Design review of a nanobody against a phage regulatory protein

The site on this regulatory protein, from an unclassified Caudoviricetes phage, posed a problem of mixed chemistry. Its helices and loops placed a small hydrophobic patch among an asparagine, a glutamate and two arginines, so a binder had to cover nonpolar surface while accommodating polar groups and charges of both signs. All structures and binding effects here were predicted from computer models, and none was measured.

Target sequence: MPEKWTGRLIGRMHNERITYEQLANEMGVNKAYISMILNGKRKPPNIQKRMETALEAIIKREREKQSQKKGEIT

Starting nanobody (VHH): QVQLVESGGGSAQPGGSLRLSCAVSGSSFRPIEMGWFRQAPGKQRELVARITIATGRANYADSVKGRFTISRDNGWNTVYLQSNSLKPEDSAVYYCNVIVYYESILREYSYWGQGTQVTVSS

A model of the two together, with the target as the first chain:
């Protein structure tokens, strides 16, 4: 049974259009491992904070890229 | 087998600096995260700083932000903690931690150093 935080993280990834592959690359692992964690099949130590921190870093970079594109167009 | 060698601890005056090192050795593994934790007598072990090996992104405890800097060498074998503006509250045993990922079995393992004492005189 996946924990509640995994559902919240998946929802946030969906809304921000962040893929499992992007999260895996940020953390230095592969997509299969991300899927196992999110489905409750692996529970590494401190994994919630580690994944949330990685996701926040990706979101920040994507928002900065959007700001640069808008600035270049206008 | 993963082996950790910590160094750089010792005594400092308030406002002083120390540089901690953690060397990681072994074969057939890939570190994905490295960091430093500390534990003072009568307190719980707390995160001080960590670095994500794939990206070089660092994260710090609020109590050390702006004073401590975590870094890695180009060879990926050593992590440093540059500890500036030291306070008596920073006195603790500092532990290096490494997370190693084994892709073939889709598992990670955590390894800890023996600890190094940092003492900041009051």
């Amino acid at each position: 049974m996946p924990e509640k935080w995994t559902g919240r993280l998946i929802g946030r990834m969906h809304n921000e259009r962040i893929t499992y592959e992007q999260l895996a690359n940020e953390m230095g692992v592969n997509k299969a491992y991300i899927s196992m964690i999110l489905n409750g099949k692996r529970k590494p130590p401190n994994i919630q904070k580690r994944m949330e921190t990685a996701l926040e870093a990706i979101i920040k970079r994507e928002r900065e890229k959007q700001s640069q594109k808008k600035g270049e167009i206008t | 087998q993963v082996q950790l060698v910590e160094s750089g601890g010792g005594s400092a005056q308030p406002g002083g600096s120390l540089r901690l090192s953690c060397a990681v050795s072994g074969s057939s593994f890939r570190p994905i995260e490295m960091g430093w934790f500390r534990q003072a007598p009568g307190k719980q072990r707390e995160l001080v700083a960590r670095i994500t090996i794939a990206t070089g992104r660092a994260n710090y405890a609020d109590s050390v932000k702006g004073r401590f800097t975590i870094s890695r060498d180009n060879g990926w074998n050593t992590v440093y903690l540059q500890s500036n503006s030291l306070k008596p509250e920073d006195s603790a045993v500092y532990y290096c931690n490494v997370i190693v990922y084994y892709e073939s079995i889709l598992r990670e393992y955590s390894y800890w150093g023996q600890g190094t004492q940092v003492t900041v005189s009051s």

Numbering ran sequentially along each chain, without an antibody scheme. In the starting model, the binder's CDR3 lay across the target's V29, N30, A32, Y33 and M36 and reached R42, P44 and R50. CDR1 met the target's G28 and R50, and CDR2 its E26, R50, T53 and A57. Each candidate was made from the best design so far and compared with it.

The first candidate, R107E in CDR3, was predicted to bind far worse. The binder's arginine had rested against target R42 despite their shared positive charge. Glutamate offered a complementary charge, yet the variant could not be placed reliably on the target, which suggested that charge alone did not govern this contact.

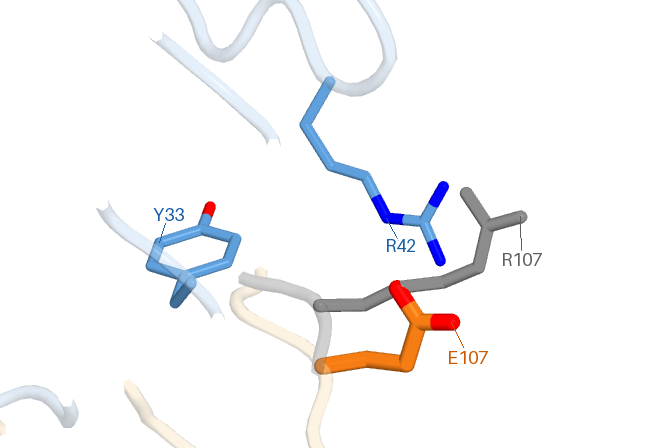
R107E is overlaid on the starting pose near target Y33 and R42, with the old side chain gray, the new one orange and target residues blue. Only one of the repeated predictions is pictured each time, with dashes for its possible hydrogen bonds; some don't hold up in repeat predictions, and the text doesn't count them.

Combining Y101F with R107E also made the modelled interface deteriorate sharply. The binder's Y101, in CDR3, had lain against target V29 and Y33 and hydrogen-bonded to N30. No dependable pose emerged, and since R107E had been damaging alone, the result said little about phenylalanine.

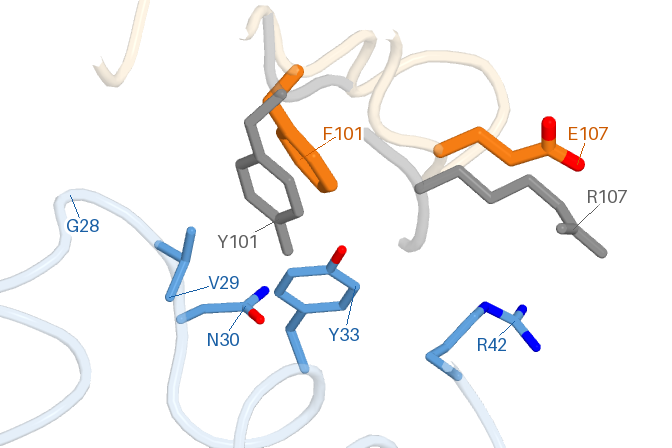
Y101F and R107E are overlaid on the starting pose beside target G28, V29, N30, Y33 and R42.

With I32P and L106I, predicted binding was much weaker. The binder's I32, in CDR1, had touched target G28, while L106, in CDR3, had covered the helical patch of A32, Y33 and M36 and made a backbone hydrogen bond to target R42. Proline restricts the backbone and isoleucine branches closer to it than leucine does, so either might have left the pose uncertain.

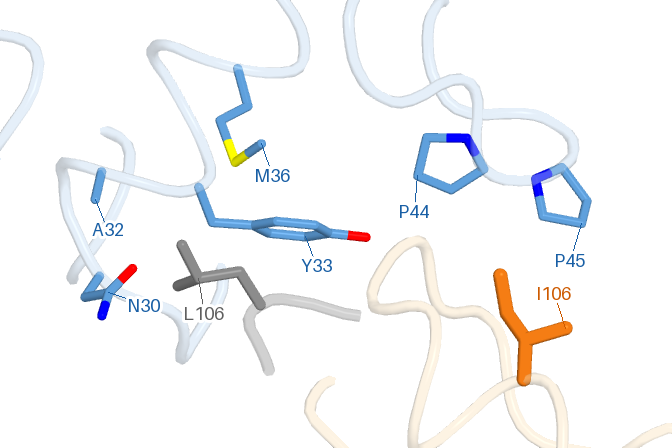
L106I is overlaid on the starting pose among target N30, A32, Y33, M36, P44 and P45.

The candidate carrying Y101K and L106F was predicted to bind far worse, with no clear placement. Lysine put a charge where a ring had met target V29 and Y33, and phenylalanine added bulk where leucine had fitted the helix. Their effects could not be separated.

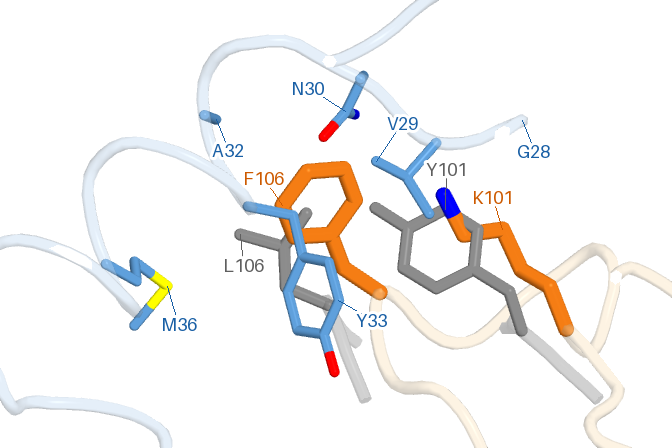
L106F and Y101K are superimposed on the starting pose with target G28, V29, N30, A32, Y33 and M36.

I32G together with L106V caused a large deterioration in the modelled interface. Both removed nonpolar surface that had touched the target, at G28 and the helical patch respectively, and glycine may also have loosened CDR1. The model was too uncertain to distinguish these possibilities.

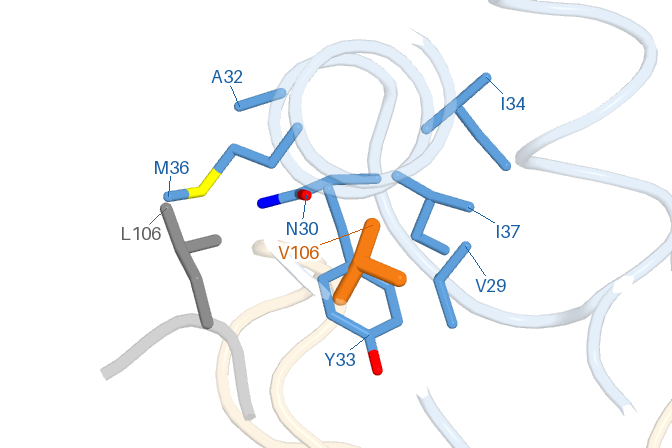
L106V is overlaid on the starting pose with target V29, N30, A32, Y33, I34, M36 and I37.

Y101R paired with I105A was predicted to bind much worse and gave no trustworthy pose. The binder's I105, in CDR3, had only grazed target R42, so replacing the Y101 ring with a flexible cation seemed the likelier cause, although neither substitution was tested alone.

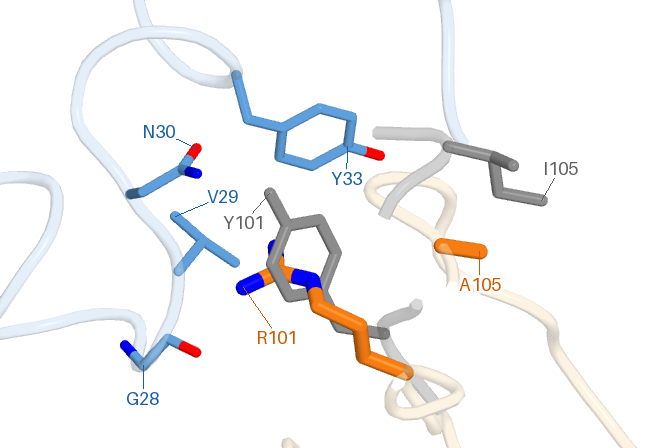
Y101R and I105A are superimposed on the starting pose near target G28, V29, N30 and Y33.

L106V by itself made the modelled interface far worse, showing that it needed no help from I32G to do so. No new contacts could be assigned. Valine is hydrophobic but one carbon shorter than leucine, and it probably could not span the target's A32, Y33 and M36.

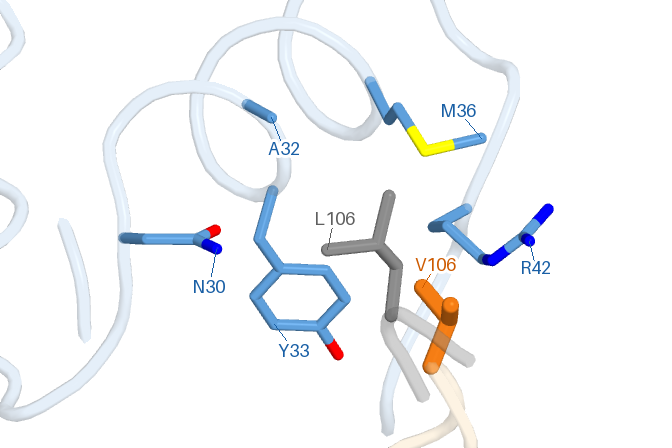
L106V is overlaid on the starting pose beside target N30, A32, Y33, M36 and R42.

Predicted binding fell steeply with E103R in CDR3. The binder's glutamate had lain against target N30 and hydrogen-bonded to it, whereas the arginine variant found no settled position. A carboxylate can accept a hydrogen bond from an asparagine amide, a role that the longer, bond-donating arginine was unlikely to fill.

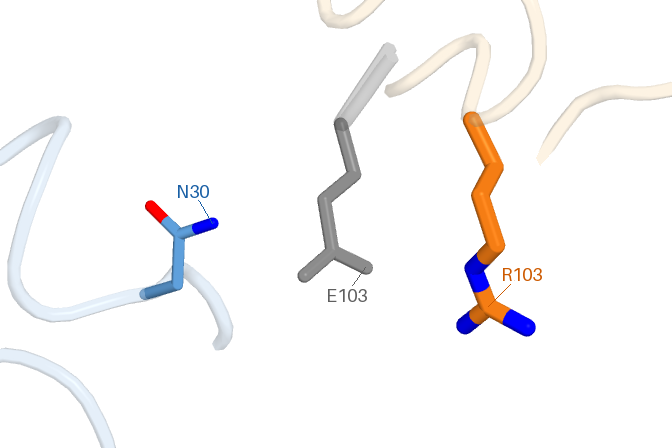
E103R is overlaid on the starting pose next to target N30.

Another CDR3 charge reversal, E108R, was also predicted to bind far worse. The binder's E108 had formed a salt bridge with target R50, hydrogen-bonded to Y33 and nestled against Y33 and P44. The new arrangement was unresolved, but arginine would presumably have turned the attraction to R50 into repulsion.

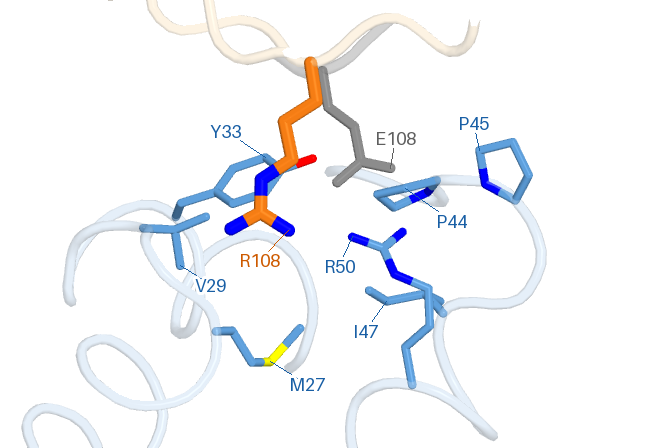
E108R is superimposed on the starting pose among target M27, V29, Y33, P44, P45, I47 and R50.

After I99Y in CDR3, the modelled interface deteriorated severely. The binder's isoleucine had leaned on target R50. Tyrosine can stack with arginine, but its larger ring may have lacked room here, an idea that the unreliable pose could not confirm.

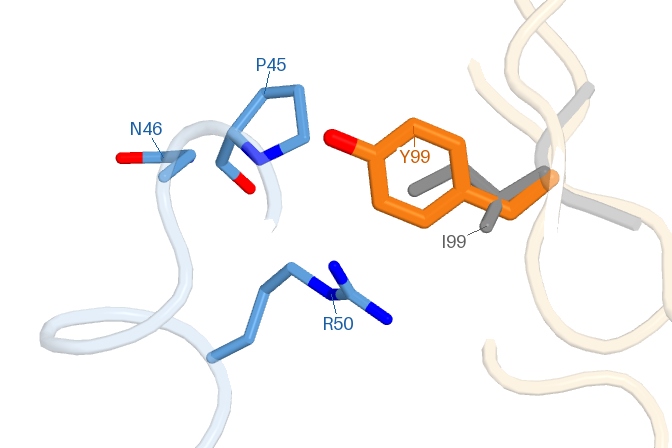
I99Y is overlaid on the starting pose near target P45, N46 and R50.

T55D with I105Y gave much poorer predicted binding and no convincing placement. The binder's T55, in CDR2, had sat against target E26, so aspartate risked bringing two negative charges together. A bulky ring at binder position 105, previously in only marginal contact, could also have disturbed CDR3.

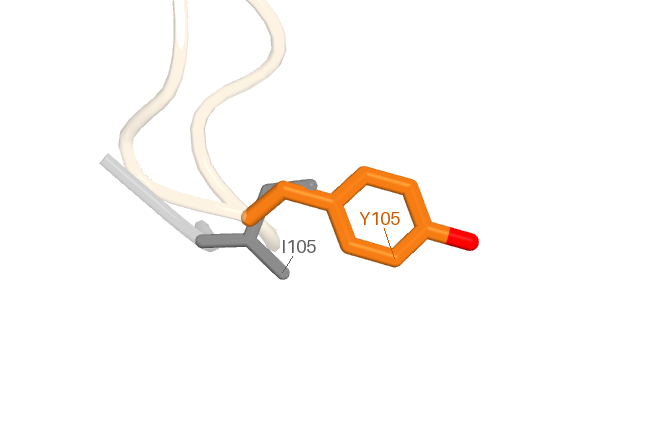
I105Y is overlaid on the starting pose, with no target residue close enough to be drawn.

The E103P candidate was predicted to bind far worse, and its contacts could not be established. Proline might have distorted the loop, but like arginine it also removed the carboxylate facing target N30, and that loss offered one explanation for both results.

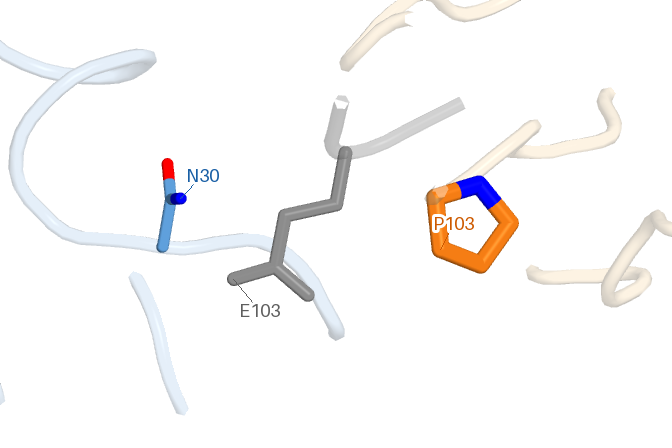
E103P is superimposed on the starting pose beside target N30.

Y101D greatly worsened the modelled interface and left the binder's position in doubt. Aspartate could in principle hydrogen-bond to target N30, but it was probably too short and too charged to replace a ring against V29 and Y33.

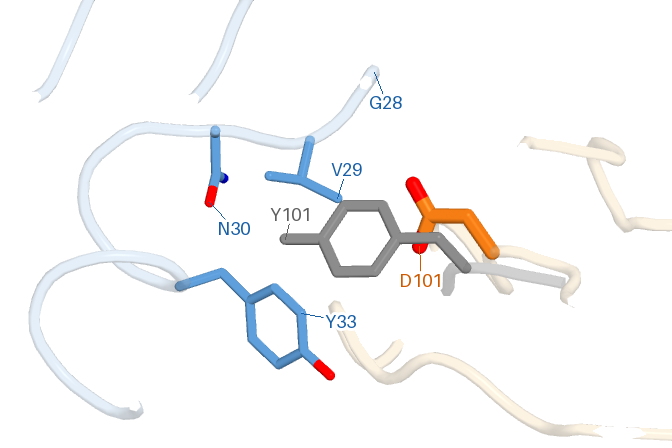
Y101D is overlaid on the starting pose with target G28, V29, N30 and Y33.

With R107F, the nanobody was again predicted to bind much worse, without a dependable pose. Phenylalanine, like glutamate, removed the like-charge pairing with target R42 to no benefit. Arginine's particular packing or its influence on the loop may have mattered, but the contacts did not settle this.

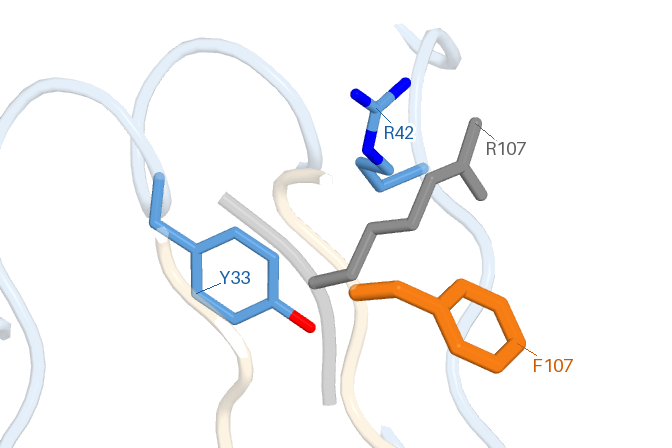
R107F is overlaid on the starting pose near target Y33 and R42.

R57N and E108D together made the modelled interface deteriorate sharply. The binder's R57, in CDR2, had formed a salt bridge with target E26 and touched A57. Asparagine gave up that charge, while aspartate at binder position 108 had less reach toward target Y33 and R50. Either could have accounted for the poorly defined complex.

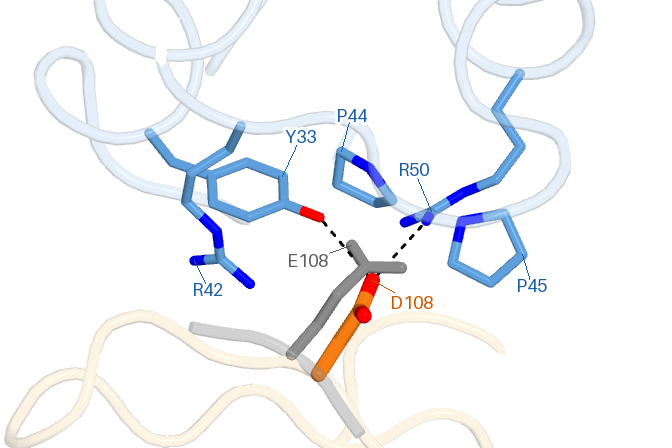
E108D is shown with target Y33, R42, P44, P45 and R50.

E108I was predicted to bind far worse and could not be positioned with confidence. Isoleucine could supply neither the hydrogen bond to target Y33 nor the salt bridge to R50, so nonpolar packing alone appeared insufficient. The starting nanobody remained the best design so far.

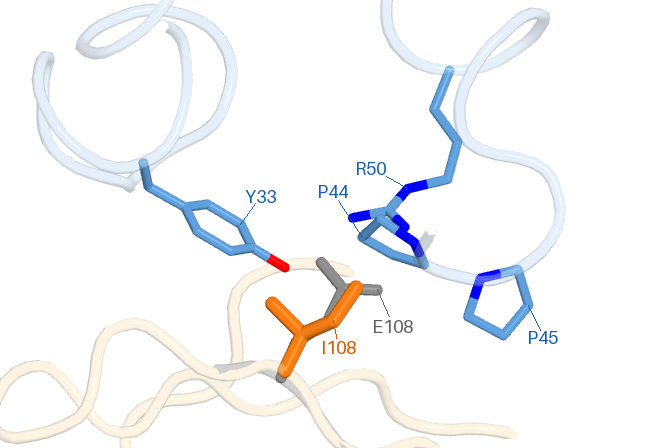
E108I is superimposed on the starting pose beside target Y33, P44, P45 and R50.

Y101F alone was predicted to bind far better and was carried forward. Phenylalanine gave up the hydrogen bond to target N30 but lay against V29, N30 and Y33, suggesting that the ring mattered more than the hydroxyl. Elsewhere, the binder's I32 gained contact with target V29, and its I99 lost contact with target R50. The binder's own R50 lost its hydrogen bond to target T53 but also ceased to crowd the target's R50, possibly easing repulsion. The result pointed to R107E as the liability in the earlier pairing.

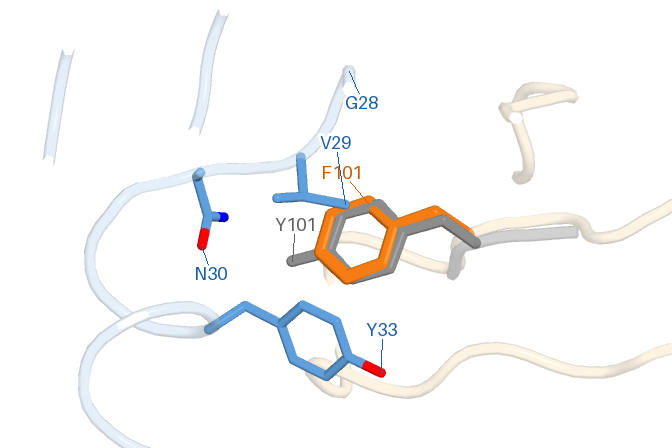
Y101F is shown with target G28, V29, N30 and Y33.

With T52V and the reversion F101Y, the modelled interface improved further, and this candidate became the best design so far. Tyrosine kept the packing against target V29, N30 and Y33 and restored the hydrogen bond to N30, against which the binder's E103 also packed again. In CDR2, valine merely brushed target E26, as threonine had. Because the substitutions came together, this step did not establish that tyrosine was preferable to phenylalanine.

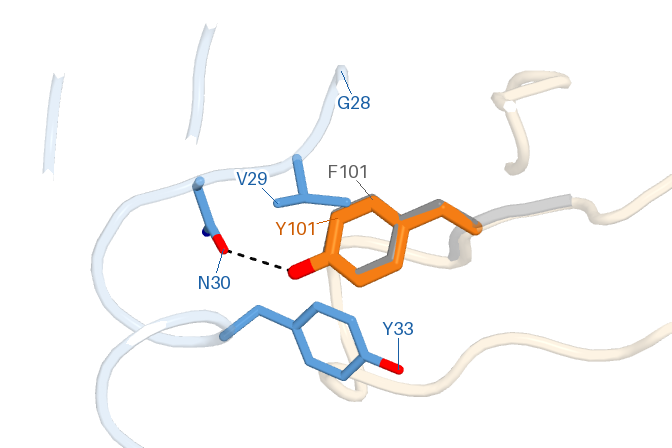
F101Y is shown beside target G28, V29, N30 and Y33.

That candidate was the best overall: QVQLVESGGGSAQPGGSLRLSCAVSGSSFRPIEMGWFRQAPGKQRELVARIVIATGRANYADSVKGRFTISRDNGWNTVYLQSNSLKPEDSAVYYCNVIVYYESILREYSYWGQGTQVTVSS

It differed from the start only by T52V, yet it was predicted to bind far better, with a confidently modelled interface. This comparison isolated the valine, although its faint contact with the target did not explain the gain. An indirect effect on how the loops sat was plausible. Relative to the start, the binder's R50 and I99 had dropped out of the interface, I32 reached target V29, Y101 packed against N30, and I105 made a backbone hydrogen bond to R42.

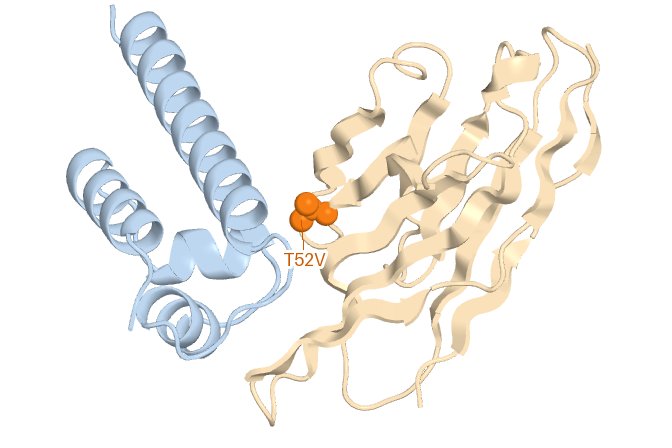
The final complex is shown with the target pale blue, the binder pale orange and the T52V side chain as orange spheres.

Overall, the predictions favored an interface carried by the binder's CDR3. They preferred an aromatic ring at 101 against target V29, N30 and Y33, leucine at 106 across A32, Y33 and M36, glutamate at 103 for N30, glutamate at 108 for Y33 and R50, and arginine at 107 despite the neighboring target R42. Valine was favored over threonine at binder position 52. In support, the binder's R30 hydrogen-bonded to the target's G28 backbone, I32 and T55 added packing, and E33 and R57 formed salt bridges with target R50 and E26 respectively, though none of these was varied alone. The predictions argued against replacing the ring at binder position 101 with a charge, shortening L106, removing either glutamate at 103 or 108, putting tyrosine at 99, or exchanging R107 merely because its charge looked mismatched.